# A three-helix minibinder on the loops of a putative L-PSP endoribonuclease

The surface this binder covers is made of two loop segments of a putative endoribonuclease L-PSP from Actinomycetota. One presents a pair of glutamines, and the other carries a valine and a threonine between an aspartate and an arginine. The binder is a 77-residue miniprotein with three helices.

Target sequence: MDRRQAISTQAAPQPVGAYSQAIVAGGFLHTSGLGPHDPVTGRVAGTTIREQTEQTMRNLASVLDAHGLDFSDVVRATVHLQYLDRDFDVFNSVYEHHLTAPYPARTTVGADLANVLLEIDMTALLR

Starting binder sequence: RRRSAEDLQYLQRLIAAVNRELDALDDPELEREREAIAEDYRRRAADPANEDAAVDDFTAELERFLERLRRRRAERQ

Predicted structure:
């Protein structure tokens, strides 16, 4: 018996490789790293960290919603920024706007990303 | 008709194919036409009651657009 459940929704970007948008297992939902792709056009949404963070948060919300969850269920987030020093403050401002306390545990680091300014994964606790 | 994982992957491959042709053609007018298709879909899909019909129409419109892009590219060669 497979103890893992894959989550798939059209409201978030489709995987482009051997991964799921999210996996439910062991009382948690784990998303893949999601970026700022528009699920309708497949293009990166916007050119600024503000625009790209907004789209990334919408994509995460869509994956959570596919299993009846929202950001208040999230317990951990990992954030990768292409330009950590340049973009941290604006990223953080947009990110915080989507959340309420208590906030998820978070790691934020710089990384070399493929033509996007950020990528985020989240782990949520099932209701 | 409910959406299967195969149906969702087909639409994603269709979106990716359209993007490949648009990149090769590098024509801002064609990009604006694609954005109009996307905007029409977003508007219709905003009502959950219309979502399935909107997805079907979007898929068909992208298929027709892709065929037109491929013809346009062949004419430039």
């Amino acid at each position: 018996m497979d103890r893992r459940q894959a989550i798939s929704t059209q409201a978030a970007p489709q995987p482009v490789g051997a991964y799921s948008q999210a996996i439910v297992a062991g009382g948690f939902l784990h998303t893949s790293g999601l970026g700022p792709h528009d699920p309708v056009t497949g293009r990166v949404a916007g050119t600024t960290i503000r625009e790209q963070t907004e789209q990334t948060m919408r994509n995460l919300a869509s994956v959570l919603d596919a299993h009846g969850l929202d950001f208040s269920d999230v317990v951990r987030a990992t954030v990768h920024l292409q330009y950590l020093d340049r973009d941290f403050d604006v990223f953080n401002s947009v990110y915080e706007h989507h959340l309420t306390a208590p906030y998820p545990a978070r790691t934020t680091v710089g990384a070399d990303l493929a033509n996007v300014l950020l990528e985020i994964d989240m782990t949520a606790l099932l209701r | 008709r409910r959406r299967s994982a195969e149906d969702l992957q087909y639409l994603q491959r269709l979106i990716a194919a359209v993007n490949r042709e648009l990149d090769a053609l590098d024509d801002p007018e064609l990009e604006r036409e694609r954005e109009a298709i996307a905007e029409d879909y977003r508007r219709r899909a905003a009502d959950p009651a219309n979502e399935d019909a909107a997805v079907d129409d979007f898929t068909a419109e992208l298929e027709r657009f892709l065929e037109r892009l491929r013809r346009r590219r062949a004419e430039r060669q």

All structures and binding effects here are computed rather than measured, so experiments might show something different. Each mutant is built on the best design so far and compared with it.

## Around the target's Val40 and Thr41

The first mutant is p.Ile15Met/p.Phe58Leu. The binder's Ile15, on helix 1, rests against target Thr41, and its Phe58, on helix 3, against target Val40. The result is a far poorer predicted binder, with no reliable placement on the target. A more flexible chain at one site and a smaller one at the other may loosen the fit around the loop, but their effects cannot be separated.

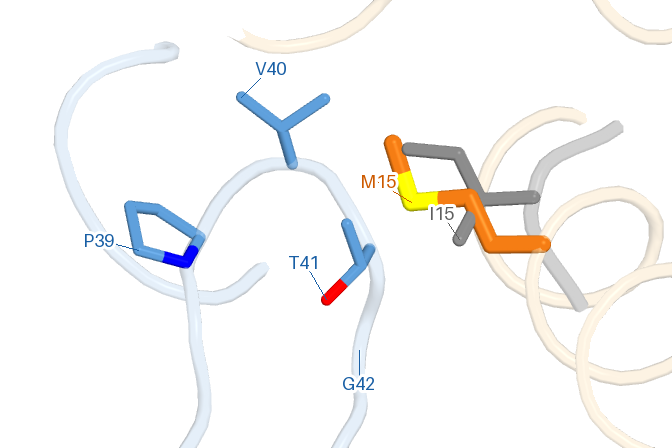
The p.Ile15Met site with target Pro39, Val40, Thr41 and Gly42, showing the old side chain in gray, the new one in orange and target residues in blue. These views use one predicted model apiece and draw its polar contacts as dashes; the description keeps to bonds found in a majority of the models.

In p.Ile15Met/p.Arg42Tyr, the same change beside target Thr41 is paired with one on helix 2, where binder Arg42 forms a salt bridge with target Asp38 and leans on target Val40. This too is a much poorer predicted binder, and its pose is uncertain. Tyrosine cannot supply the charge that pairs with the aspartate, a plausible cost, although the methionine may contribute.

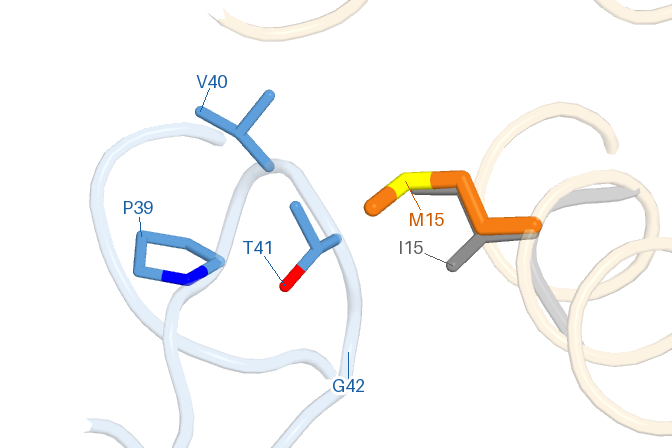
The p.Ile15Met replacement, laid onto the earlier design's pose, with target Pro39, Val40, Thr41 and Gly42.

## Helix 3 and the surroundings of target Arg43

The replacement p.Glu67Ala removes an acidic side chain on helix 3 that has no stable contact with the target. Predicted binding is essentially unchanged, and the starting design stays. Alanine makes no lasting contact either, as expected for a position away from the interface.

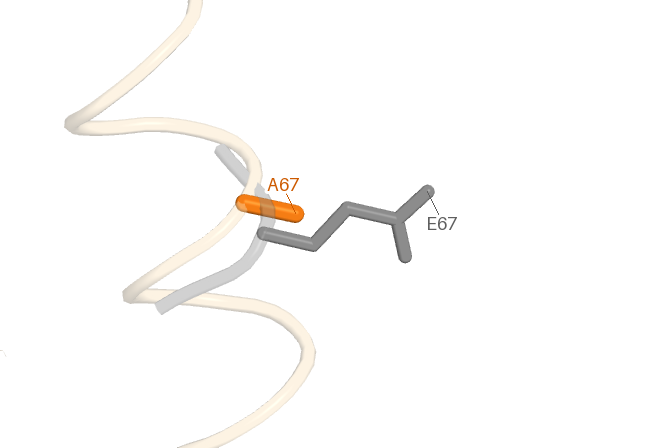
The p.Glu67Ala site, with no target residue near enough to be drawn.

Binder Leu22, on helix 1, only grazes target Arg43, and p.Leu22Tyr puts an aromatic ring there. That change alone gives a far poorer predicted binder. No dependable pose emerges, so contacts cannot explain the loss. The ring may be too bulky for the space beside the arginine, or it may disturb the binder's own helix packing.

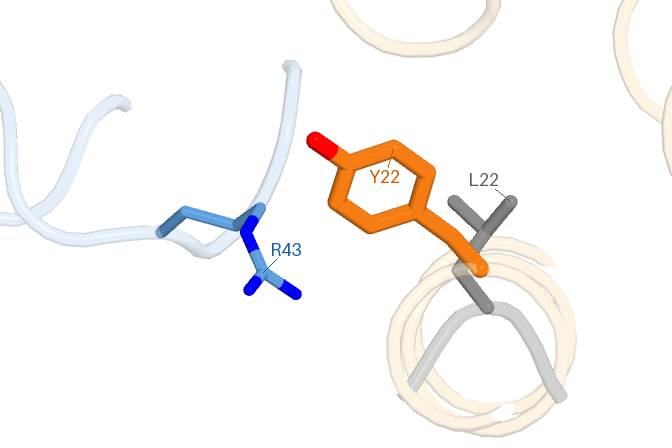
The p.Leu22Tyr site beside target Arg43.

The mutant p.Glu31Ser/p.Phe58Leu changes binder Glu31, which reaches from helix 2 to form a salt bridge with target Arg43, and the phenylalanine lying against target Val40. It is a much poorer predicted binder and cannot be placed with confidence. Serine is short and neutral, so loss of the charge pair is a likely factor, with the missing ring possibly adding to it.

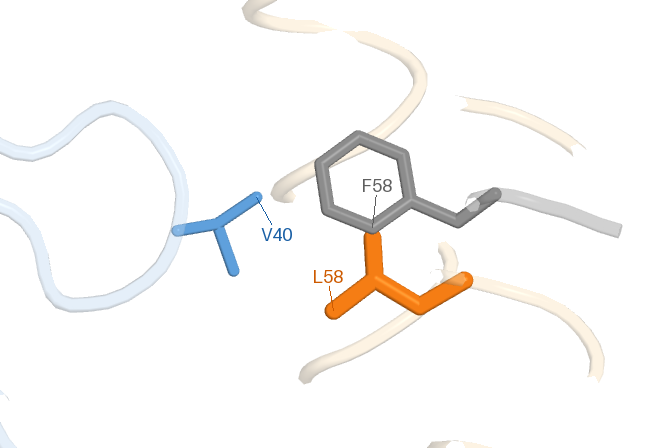
The p.Phe58Leu site beside target Val40.

## Helix 1 across both loops

In p.Arg3Leu/p.Gln12Asn/p.Ala16Gln/p.Asp56Arg, the original binder residues play different parts. Arg3, in a loop, brushes target Gln10, and Gln12 on helix 1 lies against target Gln14. The binder's Ala16 on helix 1 and Asp56 on helix 3 have no persistent partner on the target.

This is a better predicted binder, and all four replacements are carried forward. Binder Asn12 keeps the contact with target Gln14, and binder Gln16 just reaches target Gly42, while the new leucine and arginine make no stable contact. Helix 1 may fit the loops more closely, but the contact changes are small and no single replacement can take the credit.

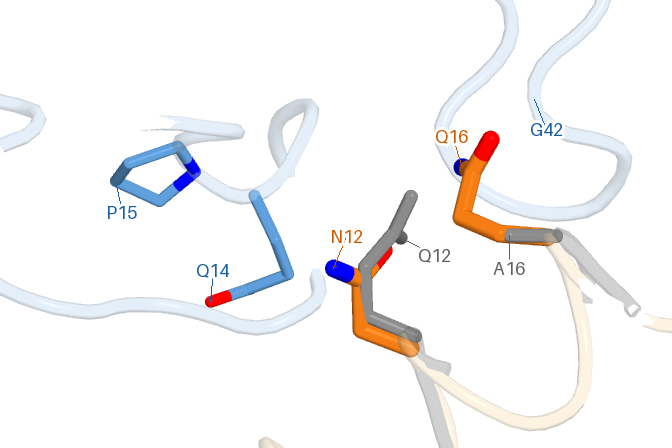
The p.Gln12Asn and p.Ala16Gln sites with target Gln14, Pro15 and Gly42.

Next, p.Asn12Thr/p.Ile15Asn/p.Asp23Trp/p.Arg42Tyr alters binder Asn12 and Ile15, which touch target Gln14 and Thr41, together with binder Asp23 and Arg42, which form salt bridges with target Arg43 and Asp38, respectively. The outcome is a far poorer predicted binder without a trustworthy pose. Removing charge partners at both ends of the loop segment is probably costly, though any of the four changes could matter.

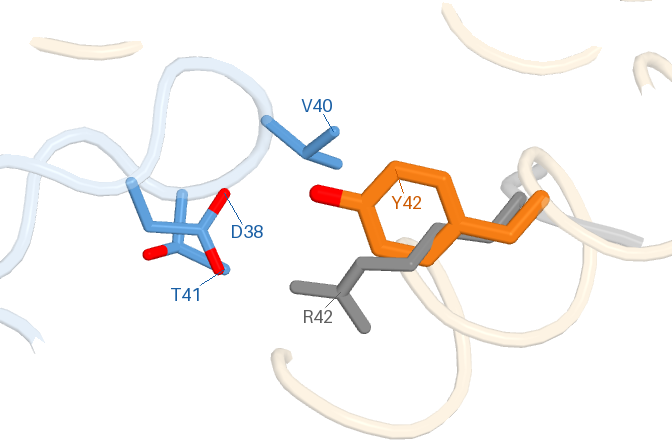
The p.Arg42Tyr replacement, laid onto the earlier design's pose, with target Asp38, Val40 and Thr41.

## Helix 2 along target Asp38 to Arg43

Binder Tyr41 and Arg42 both press against target Val40, and the arginine also pairs with target Asp38. Changing them together, in p.Tyr41Lys/p.Arg42His, yields a much poorer predicted binder whose position on the target is unresolved. Lysine lacks the broad face of the ring, and histidine is shorter than arginine and mostly neutral, so both the cover over the valine and the salt bridge probably suffer.

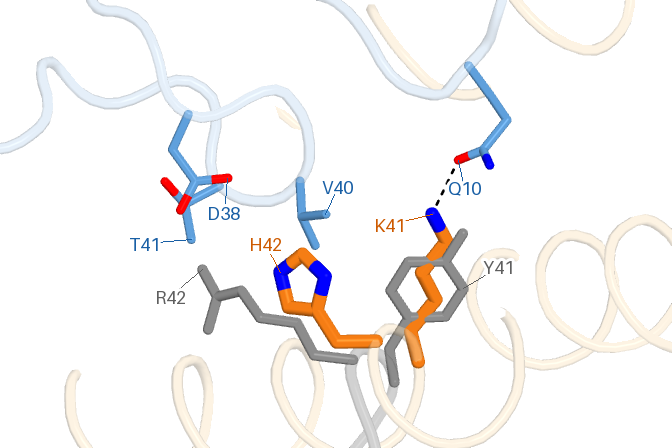
The p.Tyr41Lys and p.Arg42His sites with target Gln10, Asp38, Val40 and Thr41.

The mutant p.Asn12Glu/p.Arg34Met changes the asparagine that meets target Gln14 and also binder Arg34, which lies on target Thr41 with its positive charge close to that of target Arg43. It is a poorer predicted binder. Both new side chains keep the old packing partners. Binder Asn19 gains a hydrogen bond to target Arg43 and binder Leu22 settles against that arginine, but binder Leu8 loses target Gln10. Relieving the repulsion ought to help, so the cost may lie in the glutamate, the methionine's fit or the lost leucine contact.

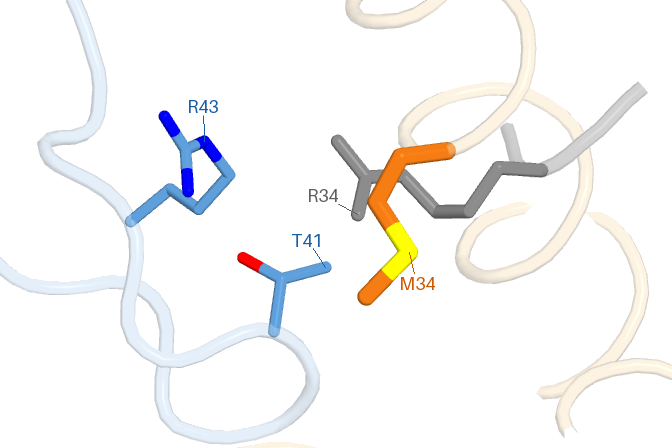
The p.Arg34Met site with target Thr41 and Arg43.

## The faces of helix 1

With p.Tyr10Arg, a helix 1 tyrosine that has no regular contact with the target becomes a charged residue. The mutant is neither a better nor a poorer predicted binder, and it is not kept. The arginine also finds no steady partner, which probably explains the indifference.

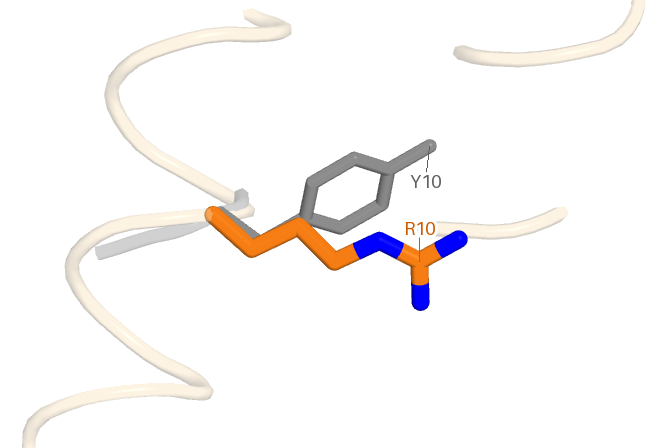
The p.Tyr10Arg site, with no target residue close enough to be drawn.

In p.Ile15Val/p.Gln16Ala/p.Asp23Thr/p.Glu35Phe, the binder gives up Ile15 against target Thr41 and Asp23 paired with target Arg43. Its Gln16 and Glu35 have only glancing contacts, with target Gly42 and Thr41. A far poorer predicted binder results, with no convincing pose. Shorter side chains on helix 1 and the loss of an acid could weaken the hold on the loop, and the bulky phenylalanine on helix 2 is another suspect.

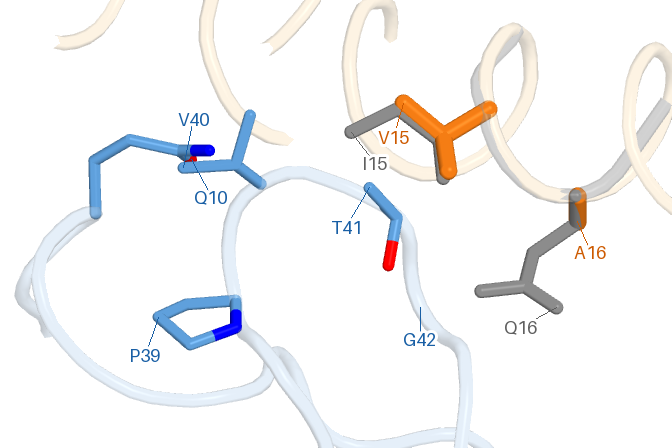
The p.Ile15Val and p.Gln16Ala replacements, laid onto the earlier design's pose, with target Gln10, Pro39, Val40, Thr41 and Gly42.

The mutant p.Leu8Gln/p.Ile15Met/p.Gln16Asn/p.Asn19Glu runs along the contact face of helix 1. The first three positions touch target Gln10, Thr41 and, faintly, Gly42. Binder Asn19 hydrogen bonds to the backbone of target Thr41 and lies against target Arg43. This is a much poorer predicted binder, again with no reliable placement. Glutamate cannot donate a hydrogen bond as the asparagine amide can, which may matter, but three other changes confound that reading.

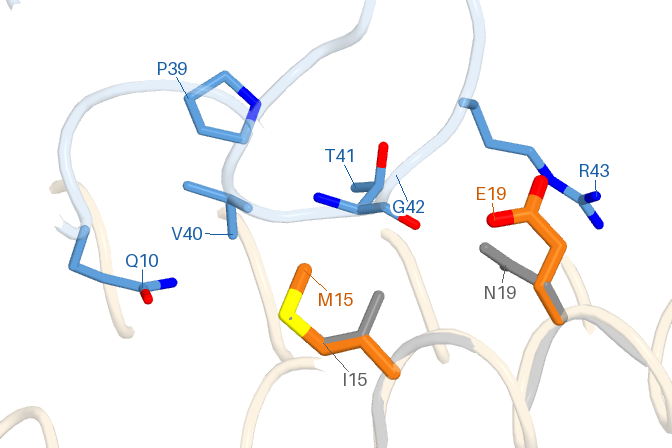
The p.Ile15Met and p.Asn19Glu replacements, laid onto the earlier design's pose, with target Gln10 and Pro39 through Arg43.

## The acidic residues of helix 2

The replacement p.Glu39Asp shortens a binder side chain that does not stably touch the target. As a predicted binder, the mutant is on a par with the best design so far, which is retained. The aspartate preserves the charge and likewise has no steady partner, so the interface probably sees little difference.

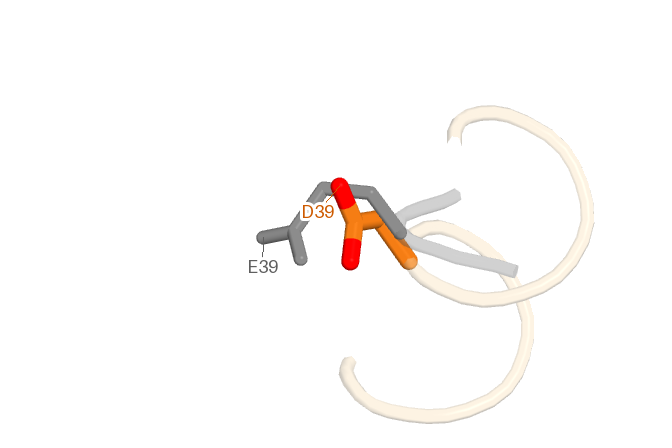
The p.Glu39Asp site, with no target residue within drawing range.

In p.Glu31Arg, the charge is reversed on the binder glutamate that pairs with target Arg43. The mutant is a far poorer predicted binder. The new arginine has no stable target contact, and a hydrogen bond gained between binder Glu51 and target Gln10 does not compensate. Because this replacement stands alone, it argues strongly that the salt bridge matters, in agreement with the earlier mutant carrying serine here.

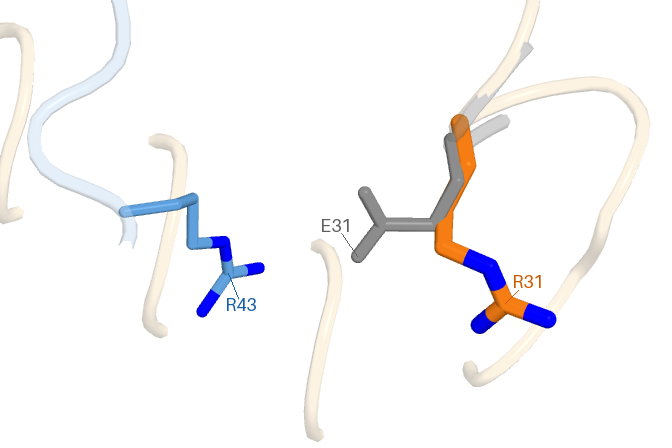
The p.Glu31Arg site beside target Arg43.

## Either side of target Thr41

The mutant p.Ile15Phe/p.Arg34Tyr/p.Glu39Asp/p.Phe58Leu puts rings at binder positions 15 and 34, which both contact target Thr41. It also shortens the noncontacting binder Glu39 and replaces the phenylalanine on target Val40. Together these make a poorer predicted binder.

Binder Phe15 covers target Val40 and Thr41, while binder Tyr34 hydrogen bonds to that threonine's backbone and lies against both it and target Arg43. Binder Ala38 now meets target Val40, and binder Asn19 trades packing on target Arg43 for a hydrogen bond. Binder Leu58, however, has no steady contact with the valine. That loss may outweigh the gains, and every mutant carrying this leucine fares worse, though none tests it alone.

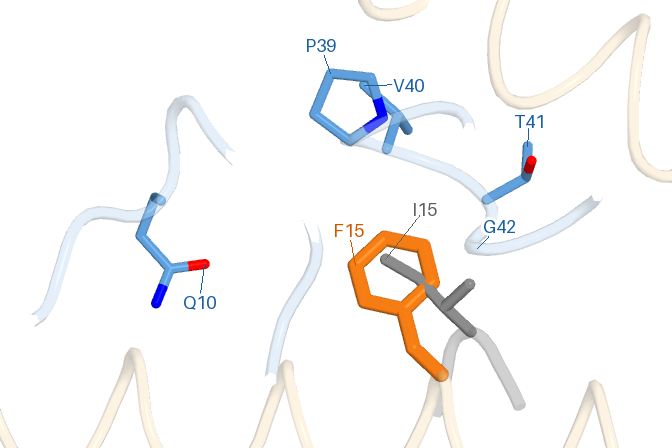
The p.Ile15Phe site with target Gln10, Pro39, Val40, Thr41 and Gly42.

In p.Arg34Leu/p.Glu61Ser, the binder arginine lying on target Thr41, near the like charge of target Arg43, changes along with a helix 3 glutamate that has no stable target contact. The pair gives a better predicted binder, and both are kept.

Binder Leu34 rests on target Thr41 and Arg43, while binder Ser61 stays out of the interface. Binder Asn12 gains a hydrogen bond to target Gln14, and binder Asn19 exchanges packing for a hydrogen bond to target Arg43, although binder Ile15 eases off target Thr41. The leucine plausibly replaces repulsion with nonpolar contact, but its effect is not isolated. Methionine and tyrosine also remove the charge in mutants that fare worse, so shape or the accompanying replacements presumably count as well.

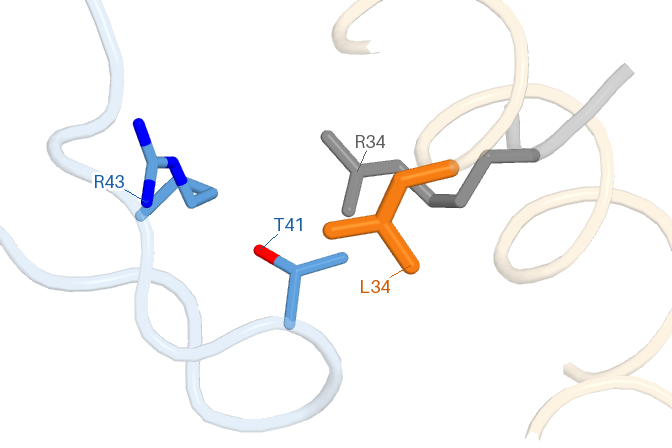
The p.Arg34Leu site with target Thr41 and Arg43.

Binder Ile15 now only skims target Val40 and Thr41, and p.Ile15Arg puts a long, charged side chain in its place. This single change makes a better predicted binder and is carried forward. Binder Arg15 hydrogen bonds to the backbone of target Val40 and lies along target Thr41. Nearby, binder Asn12 moves its hydrogen bond from target Gln14 to the backbone of target Pro15, binder Gln16 meets target Val16, and binder Asn19 adds a backbone hydrogen bond with target Arg43.

Arginine probably suits this site because its aliphatic stem can pack while its tip donates to an exposed loop carbonyl. Methionine, valine and phenylalanine lack such a donor and asparagine lacks the reach, though all of them appear only alongside other changes.

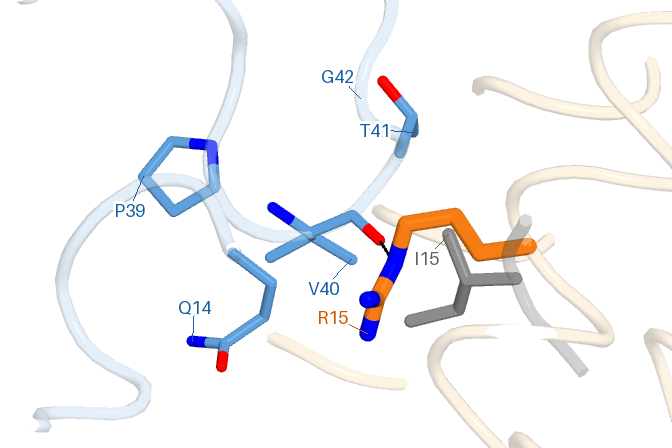
The p.Ile15Arg site with target Gln14, Pro39, Val40, Thr41 and Gly42.

The mutant p.Asn19Leu/p.Glu35Asp replaces the binder asparagine that hydrogen bonds with target Thr41 and Arg43, and shortens a helix 2 glutamate sitting near the like charge of target Asp38. It is a far poorer predicted binder. Binder Leu19 lies against target Gly42 and Arg43, and binder Asp35 forms a salt bridge with that arginine, but the binder's Leu22 and Asp23 lose their hold on it. Nonpolar contact seems a poor substitute for the asparagine's hydrogen bonds, although the new aspartate may also draw the arginine away from its former partners.

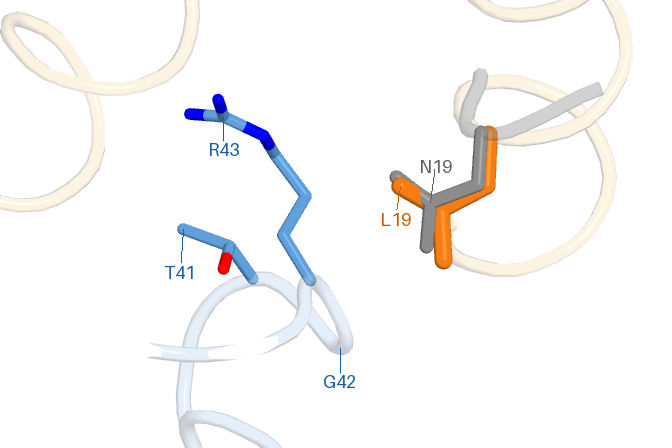
The p.Asn19Leu site with target Thr41, Gly42 and Arg43.

## The whole interface

The best design overall is p.Arg3Leu/p.Gln12Asn/p.Ile15Arg/p.Ala16Gln/p.Arg34Leu/p.Asp56Arg/p.Glu61Ser. It is a far better predicted binder than the start, and its interface is modelled with confidence.

Final binder sequence: RRLSAEDLQYLNRLRQAVNRELDALDDPELERELEAIAEDYRRRAADPANEDAAVRDFTASLERFLERLRRRRAERQ

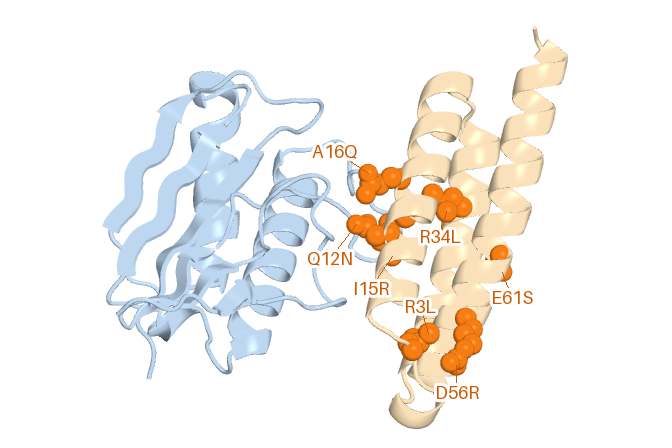
The whole final complex, with the target in pale blue, the binder in pale orange and side chains that differ from the start as orange spheres.

The predictions favor a binder that matches the charges at both ends of the target's Asp38 to Arg43 segment and covers its middle. Target Arg43 is best met by acids at binder positions 23 and 31, with leucines at 22 and 34 alongside. Target Asp38 pairs with binder Arg42, which joins the binder's Ala38 and aromatic Tyr41 and Phe58 around target Val40.

Along helix 1, the predictions favor hydrogen bond donors that reach the target's loop backbone, namely arginine at 15 and asparagine at 12 and 19. Binder Leu8 and Gln16 add packing against target Gln10 and Val16.

Single replacements give the clearest support for arginine at binder position 15 and the clearest warnings against arginine at 31 or tyrosine at 22. Combined replacements also argue against giving up the binder's Asn19, its salt bridges or its rings around the target valine. The changes tried alone at binder positions 10, 39 and 67, away from the interface, leave predicted binding about the same.